User: The target is a DUF961 domain-containing protein from Eubacteriales: MNILDVTIDAIASVGKNLLLTDVRPYYAYEGNKKLDKVVGYRYDVVMPEKKFEKLSVKIEGQQKIELSDSIDYLPVEFDGLKLRLYNLSGGYNVSATANNVRVVKRE

The starting design is a nanobody: QVQLQESGGGLVQPGGSLRLSCIASGRTSSIFYMGWFRQVPGKERTFVSGIDLSGDLIYYVNSVKGRFTISRDRAKNTVYLQMNSLKPEDTAVYYCAALEPIGLDVYWGQGTQVTVSS

Computed backbone of the complex, before any changes:
Amino acid sequence: MNILDVTIDAIASVGKNLLLTDVRPYYAYEGNKKLDKVVGYRYDVVMPEKKFEKLSVKIEGQQKIELSDSIDYLPVEFDGLKLRLYNLSGGYNVSATANNVRVVKRE
Amino acid sequence: QVQLQESGGGLVQPGGSLRLSCIASGRTSSIFYMGWFRQVPGKERTFVSGIDLSGDLIYYVNSVKGRFTISRDRAKNTVYLQMNSLKPEDTAVYYCAALEPIGLDVYWGQGTQVTVSS
Repeated sequence: MNILDVTIDAIASVGKNLLLTDVRPYYAYEGNKKLDKVVGYRYDVVMPEKKFEKLSVKIEGQQKIELSDSIDYLPVEFDGLKLRLYNLSGGYNVSATANNVRVVKRE
Repeated sequence: QVQLQESGGGLVQPGGSLRLSCIASGRTSSIFYMGWFRQVPGKERTFVSGIDLSGDLIYYVNSVKGRFTISRDRAKNTVYLQMNSLKPEDTAVYYCAALEPIGLDVYWGQGTQVTVSS
């Protein structure tokens, strides 16, 4: 079976225990020129269940979660998380997108 | 800059209990998450349980829910794993891990053997 034919189970690949550590806007580009137009936001998470590996998840549109300077991390869940492998010169990479992200409720 | 030391492993019969401890030393004030992993020979290390600084965010792998309990004593910089109703498939080397949020550095202990055998 070719690796590109495999359907990626997103939850099994990242786990449910996700810690948001950074939120950054991402912009539209024209060639190499960055435009002054925010397309959406990148949500950088750490995956403790996957030996604390990192993942950056893009969500188009308005910012869903704000990390204040006094908060180092928030537990989060994504809606519609999709992972896709792609080959870029130098090796395979993971692309991650989602429809929404929410802070996990706590007591 | 952080050192982790596990203890409490050993040999136990199925259905028995063990309590693992992990003591963090060094520059521990920045650690925001600690957890337990386990490794069977020939396989990669897998997640068992984790707990954050506040103690409010606690996670377990499904196979240990209801049997294992993670807790921490902040005054002693110690994390515990109470393992009850142990099964032969729980046999592994158990490793403590800690996450430092700035730089996202991960620290690992040396491991403690848990053997569940009749």

How does it sit on the target?

Reply: Every structure and binding outcome here comes from computation, not experiment. Numbering is sequential along each chain.

The binder's Y33, F37, A97, L99 and V106 gather around target F52. Y33, in CDR1, also touches target L19 and P48 and hydrogen-bonds to N17. In CDR3, L104 rests against target T21, V46 and K54, while framework E44 forms a salt bridge with target K51.

The target loop carrying D72 and Y73 meets the binder's F32, D52 and P101. In CDR2, L57 touches target P75 and D56 pairs with target R106.

User: I'm tempted to drop V106W from the panel. Would that mean missing a better binder?

Reply: No, drop it; predicted binding declines sharply. The binder's V106 lies against target F52, and with tryptophan there the complex cannot be placed reliably. The large ring may overcrowd the cluster around F52.

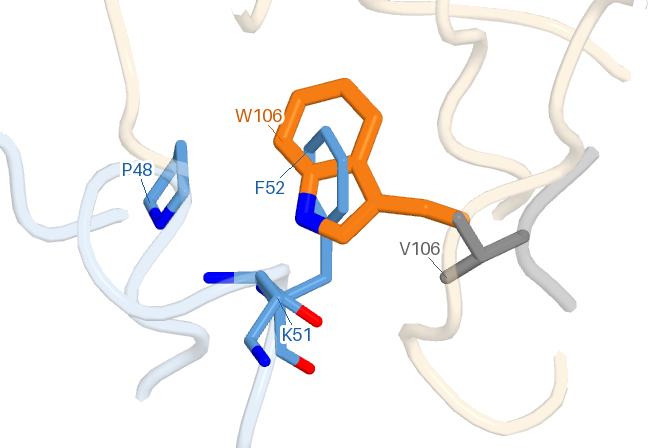
V106W laid onto the earlier pose near target P48, K51 and F52, with the old side chain gray, the new one orange and target residues blue. Throughout, dashed lines are the polar contacts of just the one model drawn; the discussion ignores those that don't recur across predictions.

User: True or false: L104K would cost the binder some of its binding.

Reply: True, binding is predicted to fall. This CDR3 leucine contacts target T21, V46 and K54, whereas the lysine variant's placement is uncertain. A positive charge plausibly suits neither the nonpolar V46 nor the like-charged K54.

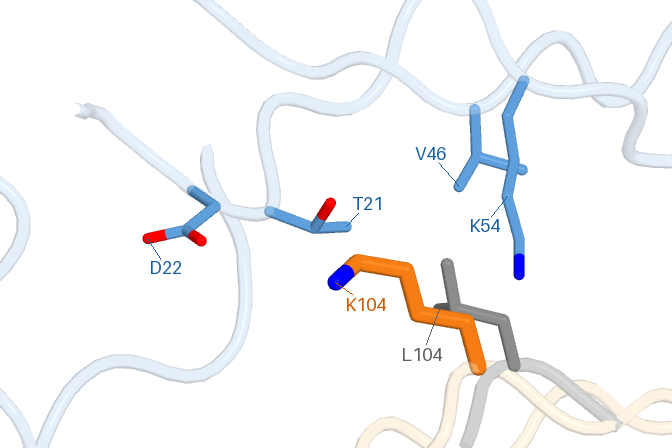
L104K beside target T21, D22, V46 and K54.

User: Is L57F a gain-of-affinity change?

Reply: Yes, predicted affinity improves, and this becomes the incumbent, the best design so far. Leucine touches only target P75; phenylalanine also reaches V104, K105 and R106, so its broader ring probably covers this patch better. Elsewhere, binder L53 gains a backbone hydrogen bond to target Y73, and binder W108 meets target F52.

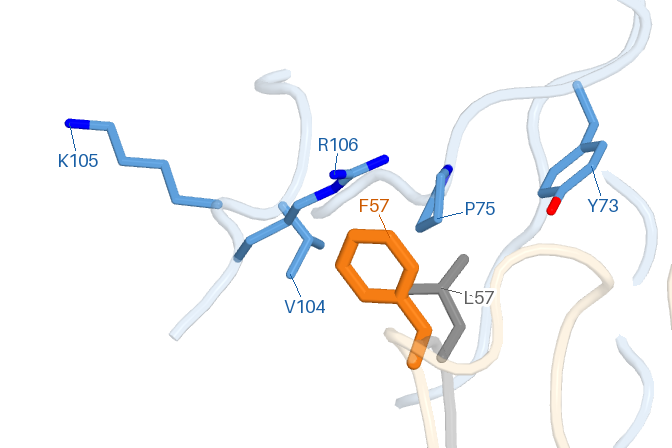
L57F with target Y73, P75, V104, K105 and R106.

User: Characterise the effect of F32I on binding.

Reply: Favourable: modelled binding improves, so F32I joins L57F in the incumbent. The CDR1 phenylalanine by now touches target T21, D72 and Y73, while isoleucine keeps only Y73. A smaller nonpolar side chain may fit more easily, but the contacts alone don't explain the gain.

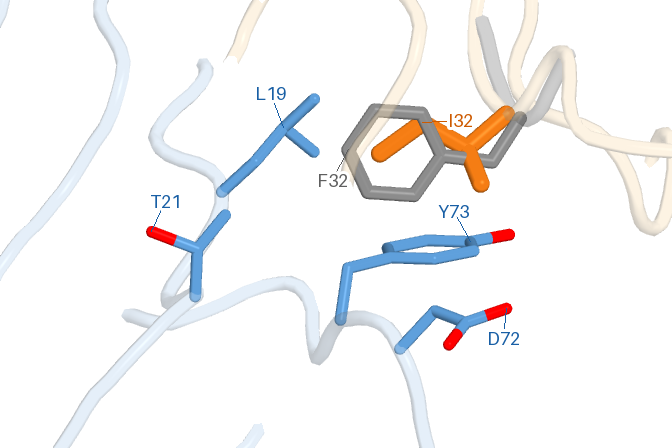
F32I near target L19, T21, D72 and Y73.

User: Would dropping S54N mean missing a better binder?

Reply: No, drop it; computed binding declines. Serine and asparagine at this CDR2 position both just graze target Y73. Binder Y33 gains packing against target N17, but binder L53 loses its hydrogen bond and packing with target Y73, and binder F57 leaves target K105. The cost may therefore be indirect.

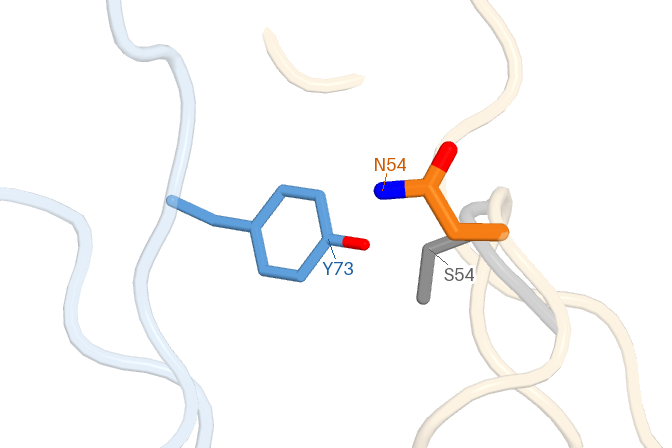
S54N next to target Y73.

User: True or false: D56W/L99A/V106M would cost some binding.

Reply: True, the predicted loss is large. In the incumbent, D56 forms a salt bridge with target R106, L99 contacts target V46 and F52, and binder V106 also meets F52. The variant has no dependable pose. Disturbed packing around F52 is a plausible cause, though no single change can be blamed.

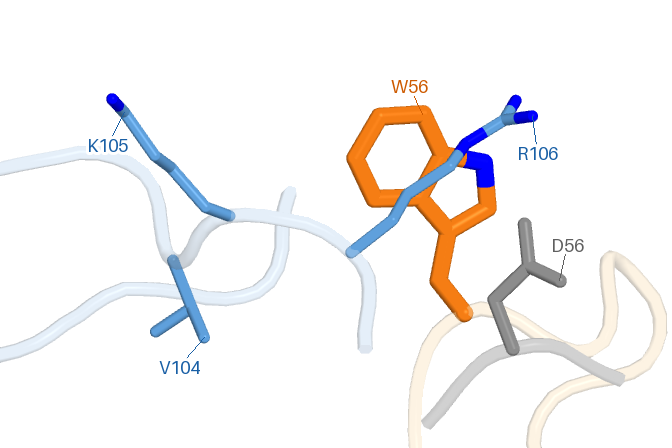
D56W laid onto the earlier pose, near target V104, K105 and R106.

User: Does S54R raise affinity?

Reply: No, it reduces predicted affinity. Unlike serine, arginine forms a salt bridge with target D72 and lies against Y73, and binder Y33 gains packing on target N17. However, binder L53 loses its hold on target Y73, and binder D56 stops packing against target R106. In this setting, the new charge pair apparently fails to cover the losses.

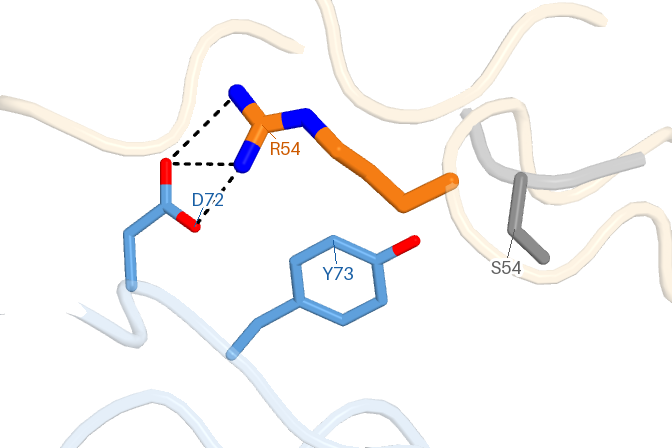
S54R with target D72 and Y73.

User: How would you characterise G55M?

Reply: Strongly unfavourable: modelled binding suffers badly. Glycine makes no steady contact, while methionine touches target P75 and hydrogen-bonds through its backbone to target R106. The binder's L53 and D56 lose the same contacts as in the previous trial. CDR2 may need glycine's backbone flexibility here, since the contacts don't explain so large a drop.

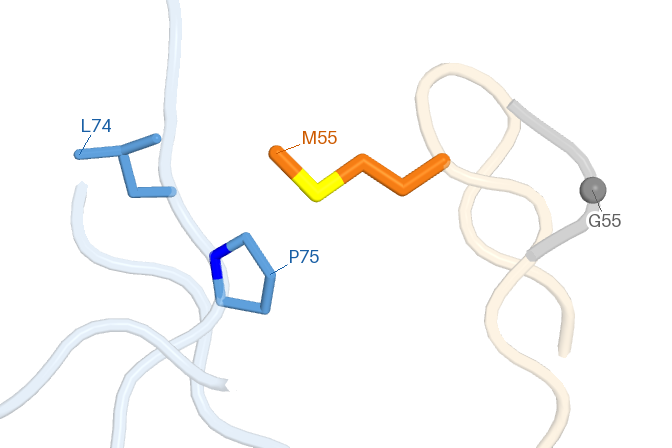
G55M near target L74 and P75, with the old binder laid onto the new pose.

User: I'm inclined to drop Y33K/F57I/G103L. Would I miss a better binder?

Reply: No, drop it; expected binding declines steeply, and no reliable pose emerges. The binder gives up the Y33 ring, which meets target L19, P48 and F52, and the F57 ring, which spans target P75 and V104 to R106. It also adds bulk at G103, which only brushes target K54. Any of these could contribute.

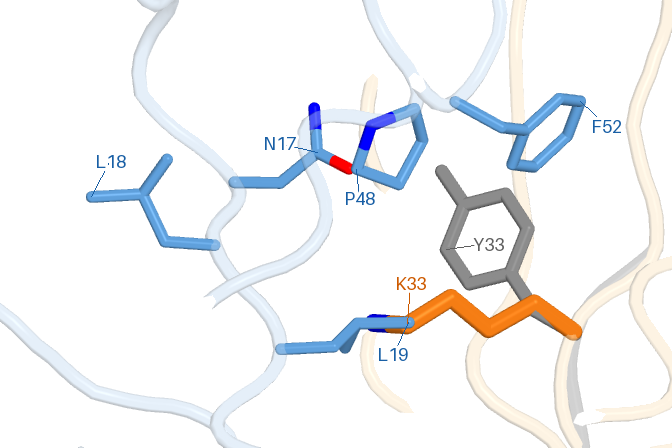
Y33K laid onto the earlier pose, among target N17, L19, P48 and F52.

User: True or false: L104W would weaken binding.

Reply: True, and by a wide margin in the prediction. Tryptophan touches target T21, V46 and K54 just as leucine does, so the contacts don't explain it. Taken with L104K, this suggests a site suited to a medium-sized nonpolar side chain.

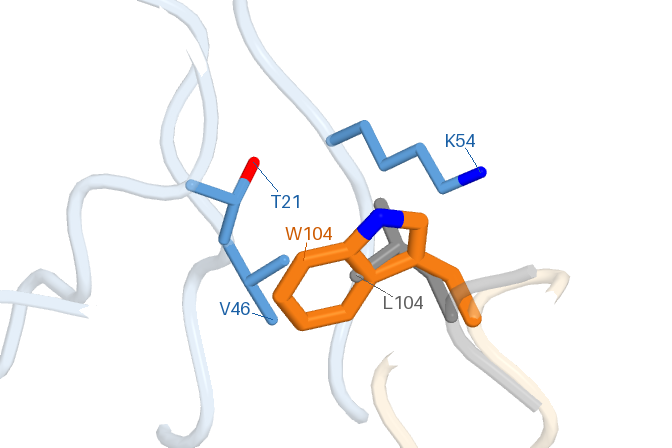
L104W against target T21, V46 and K54.

User: Is S54A/F57G/L104Y a gain-of-affinity combination?

Reply: No, it greatly reduces computed affinity and leaves the pose uncertain. Binder S54 hardly meets target Y73, but F57G removes the ring covering target P75 and V104, and L104Y replaces the leucine beside target V46 with an aromatic. Earlier trials make those two the likelier causes, though neither is isolated here.

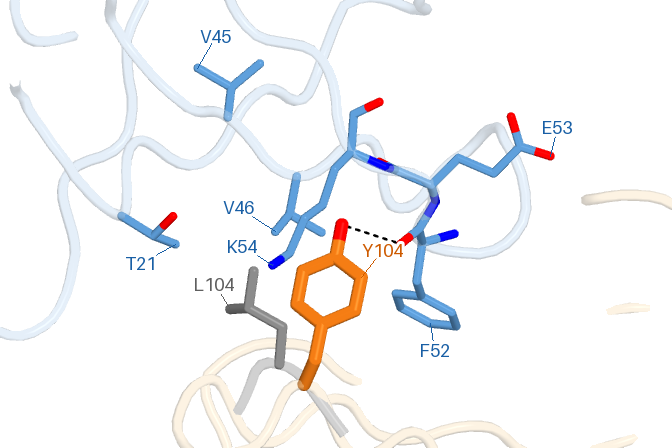
L104Y near target T21, V46, F52 and K54.

User: Characterise the effect of I32Y/L53Y/F57I.

Reply: Very unfavourable: predicted binding suffers heavily. The incumbent's I32 and L53 both lean on target Y73, and its F57 covers the patch around target P75. Two tyrosines might crowd Y73 while isoleucine covers less of that patch, but without a trustworthy pose this is conjecture.

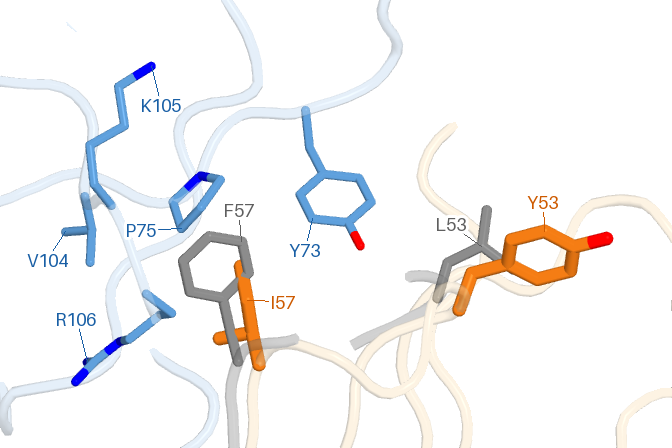
F57I and L53Y with target Y73, P75, V104, K105 and R106.

User: If I drop D52L/S54R/P101L, do I miss a better binder?

Reply: Yes, keep it; it is predicted to bind better, and all three changes enter the incumbent. D52L trades a hydrogen bond to target Y73 for wider nonpolar contact across L19, Y73 and P75. Binder R54 forms a salt bridge with target D72, lies against Y73 and hydrogen-bonds to its backbone. P101L keeps contact with target D72 and adds Y73.

Binder L53 again loses its Y73 contacts, and binder D56 its packing on target R106, so those are not indispensable. Since S54R alone does worse, the gain seems to need one or both accompanying changes.

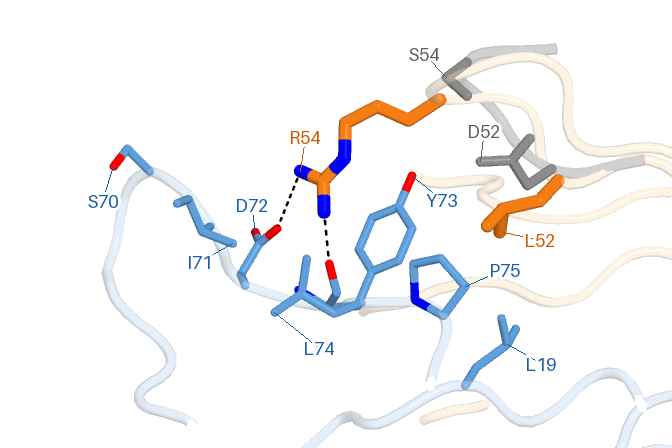
D52L and S54R with target L19, D72, Y73 and P75.

User: True or false: I32D would cost the binder some binding.

Reply: True, modelled binding falls a long way. Aspartate keeps the contact with target Y73 and adds a hydrogen bond, and binder L101 gains target L19 and V46. But binder R54 loses its salt bridge to target D72, binder Y33 leaves target L19, and binder L99 leaves target V46. A negative charge near D72 may unsettle the region.

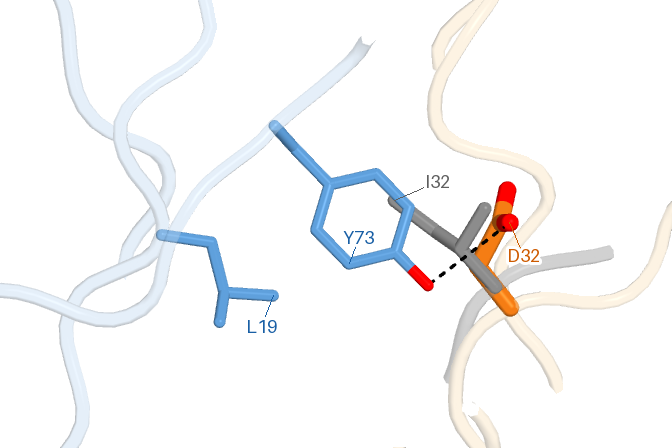
I32D beside target L19 and Y73.

User: Is Y33V a gain-of-affinity change?

Reply: No, it lowers predicted affinity. Valine still touches target F52 but loses L19, P48 and the hydrogen bond to N17, presumably because it is short and has no hydroxyl. Binder Y59 picks up target P48 and E49, while binder L52 and F57 both lose target P75, and L52 also loses target Y73.

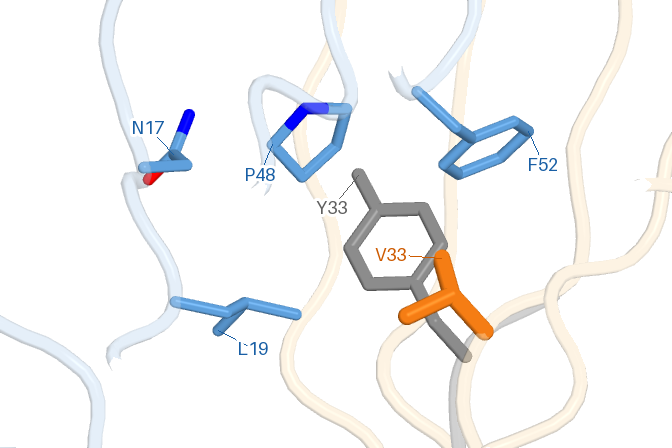
Y33V among target N17, L19, P48 and F52.

User: Characterise what L101N does to binding.

Reply: Neutral: computed binding is about the same, and the incumbent keeps L101. Leucine's packing against target D72 and Y73 gives way to a hydrogen bond with D72. This CDR3 position seems to accept either kind of contact.

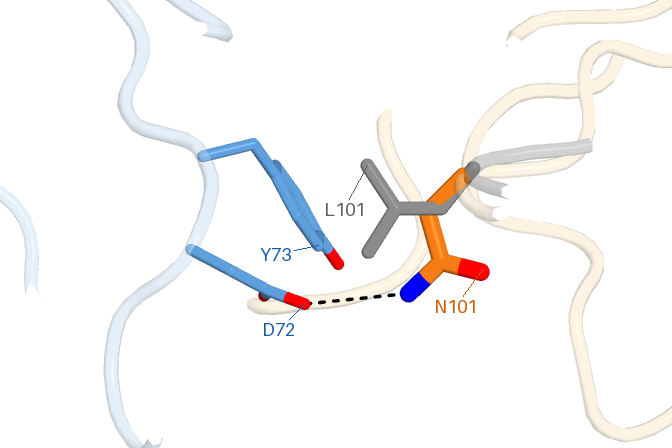
L101N with target D72 and Y73.

User: I'm tempted to drop D56G. Would that mean missing a better binder?

Reply: No, it is predicted to bind about the same, so the incumbent stands. Its D56 now only skims target R106, and glycine makes a backbone hydrogen bond to that residue. The aspartate side chain appears to contribute little at this stage.

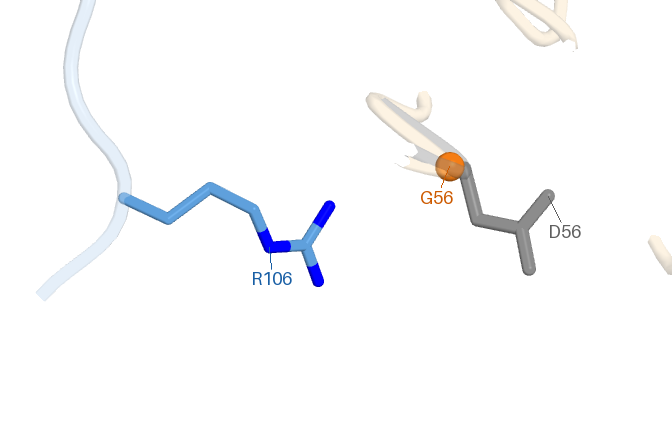
D56G beside target R106.

User: Which design is best overall?

Reply: The one carrying F32I/D52L/S54R/L57F/P101L. It is predicted to bind far better than the start, with a confidently modelled interface.

Its sequence is: QVQLQESGGGLVQPGGSLRLSCIASGRTSSIIYMGWFRQVPGKERTFVSGILLRGDFIYYVNSVKGRFTISRDRAKNTVYLQMNSLKPEDTAVYYCAALELIGLDVYWGQGTQVTVSS

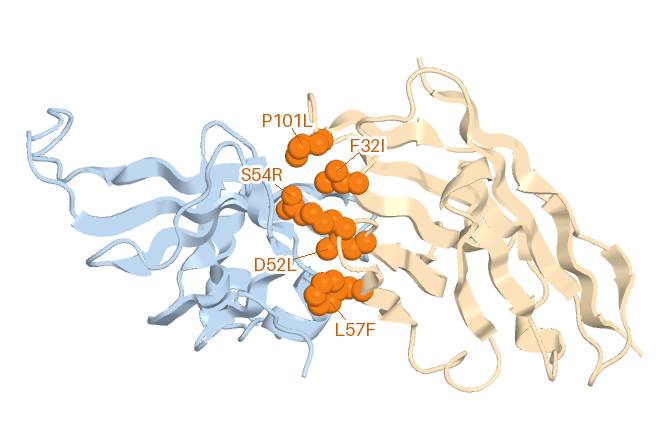
The whole final complex, with the target pale blue, the binder pale orange and side chains that differ from the start as orange spheres.

User: What does this target want from a binder?

Reply: The predictions favour a nonpolar cluster around target F52, built from the binder's Y33, F37, A97, L99, V106 and W108. Tyrosine suits position 33, probably because it also reaches target N17, L19 and P48. Leucine does best at binder 104, against target T21, V46 and K54. The salt bridge from binder E44 to target K51 persists, though no trial tests it.

Around target Y73 and P75, they favour isoleucine at binder 32, phenylalanine at 57 and glycine at 55. Binder R54, paired with target D72, is favoured as part of the combination with L52 and L101, but not alone. In that setting, binder position 101 tolerates asparagine and 56 tolerates glycine.

They argue against tryptophan at binder 104 or 106, lysine at 104, aspartate at 32, valine at 33, asparagine at 54 and methionine at 55. A new contact does not guarantee better predicted binding, so weigh each change by what its neighbours gain and lose too.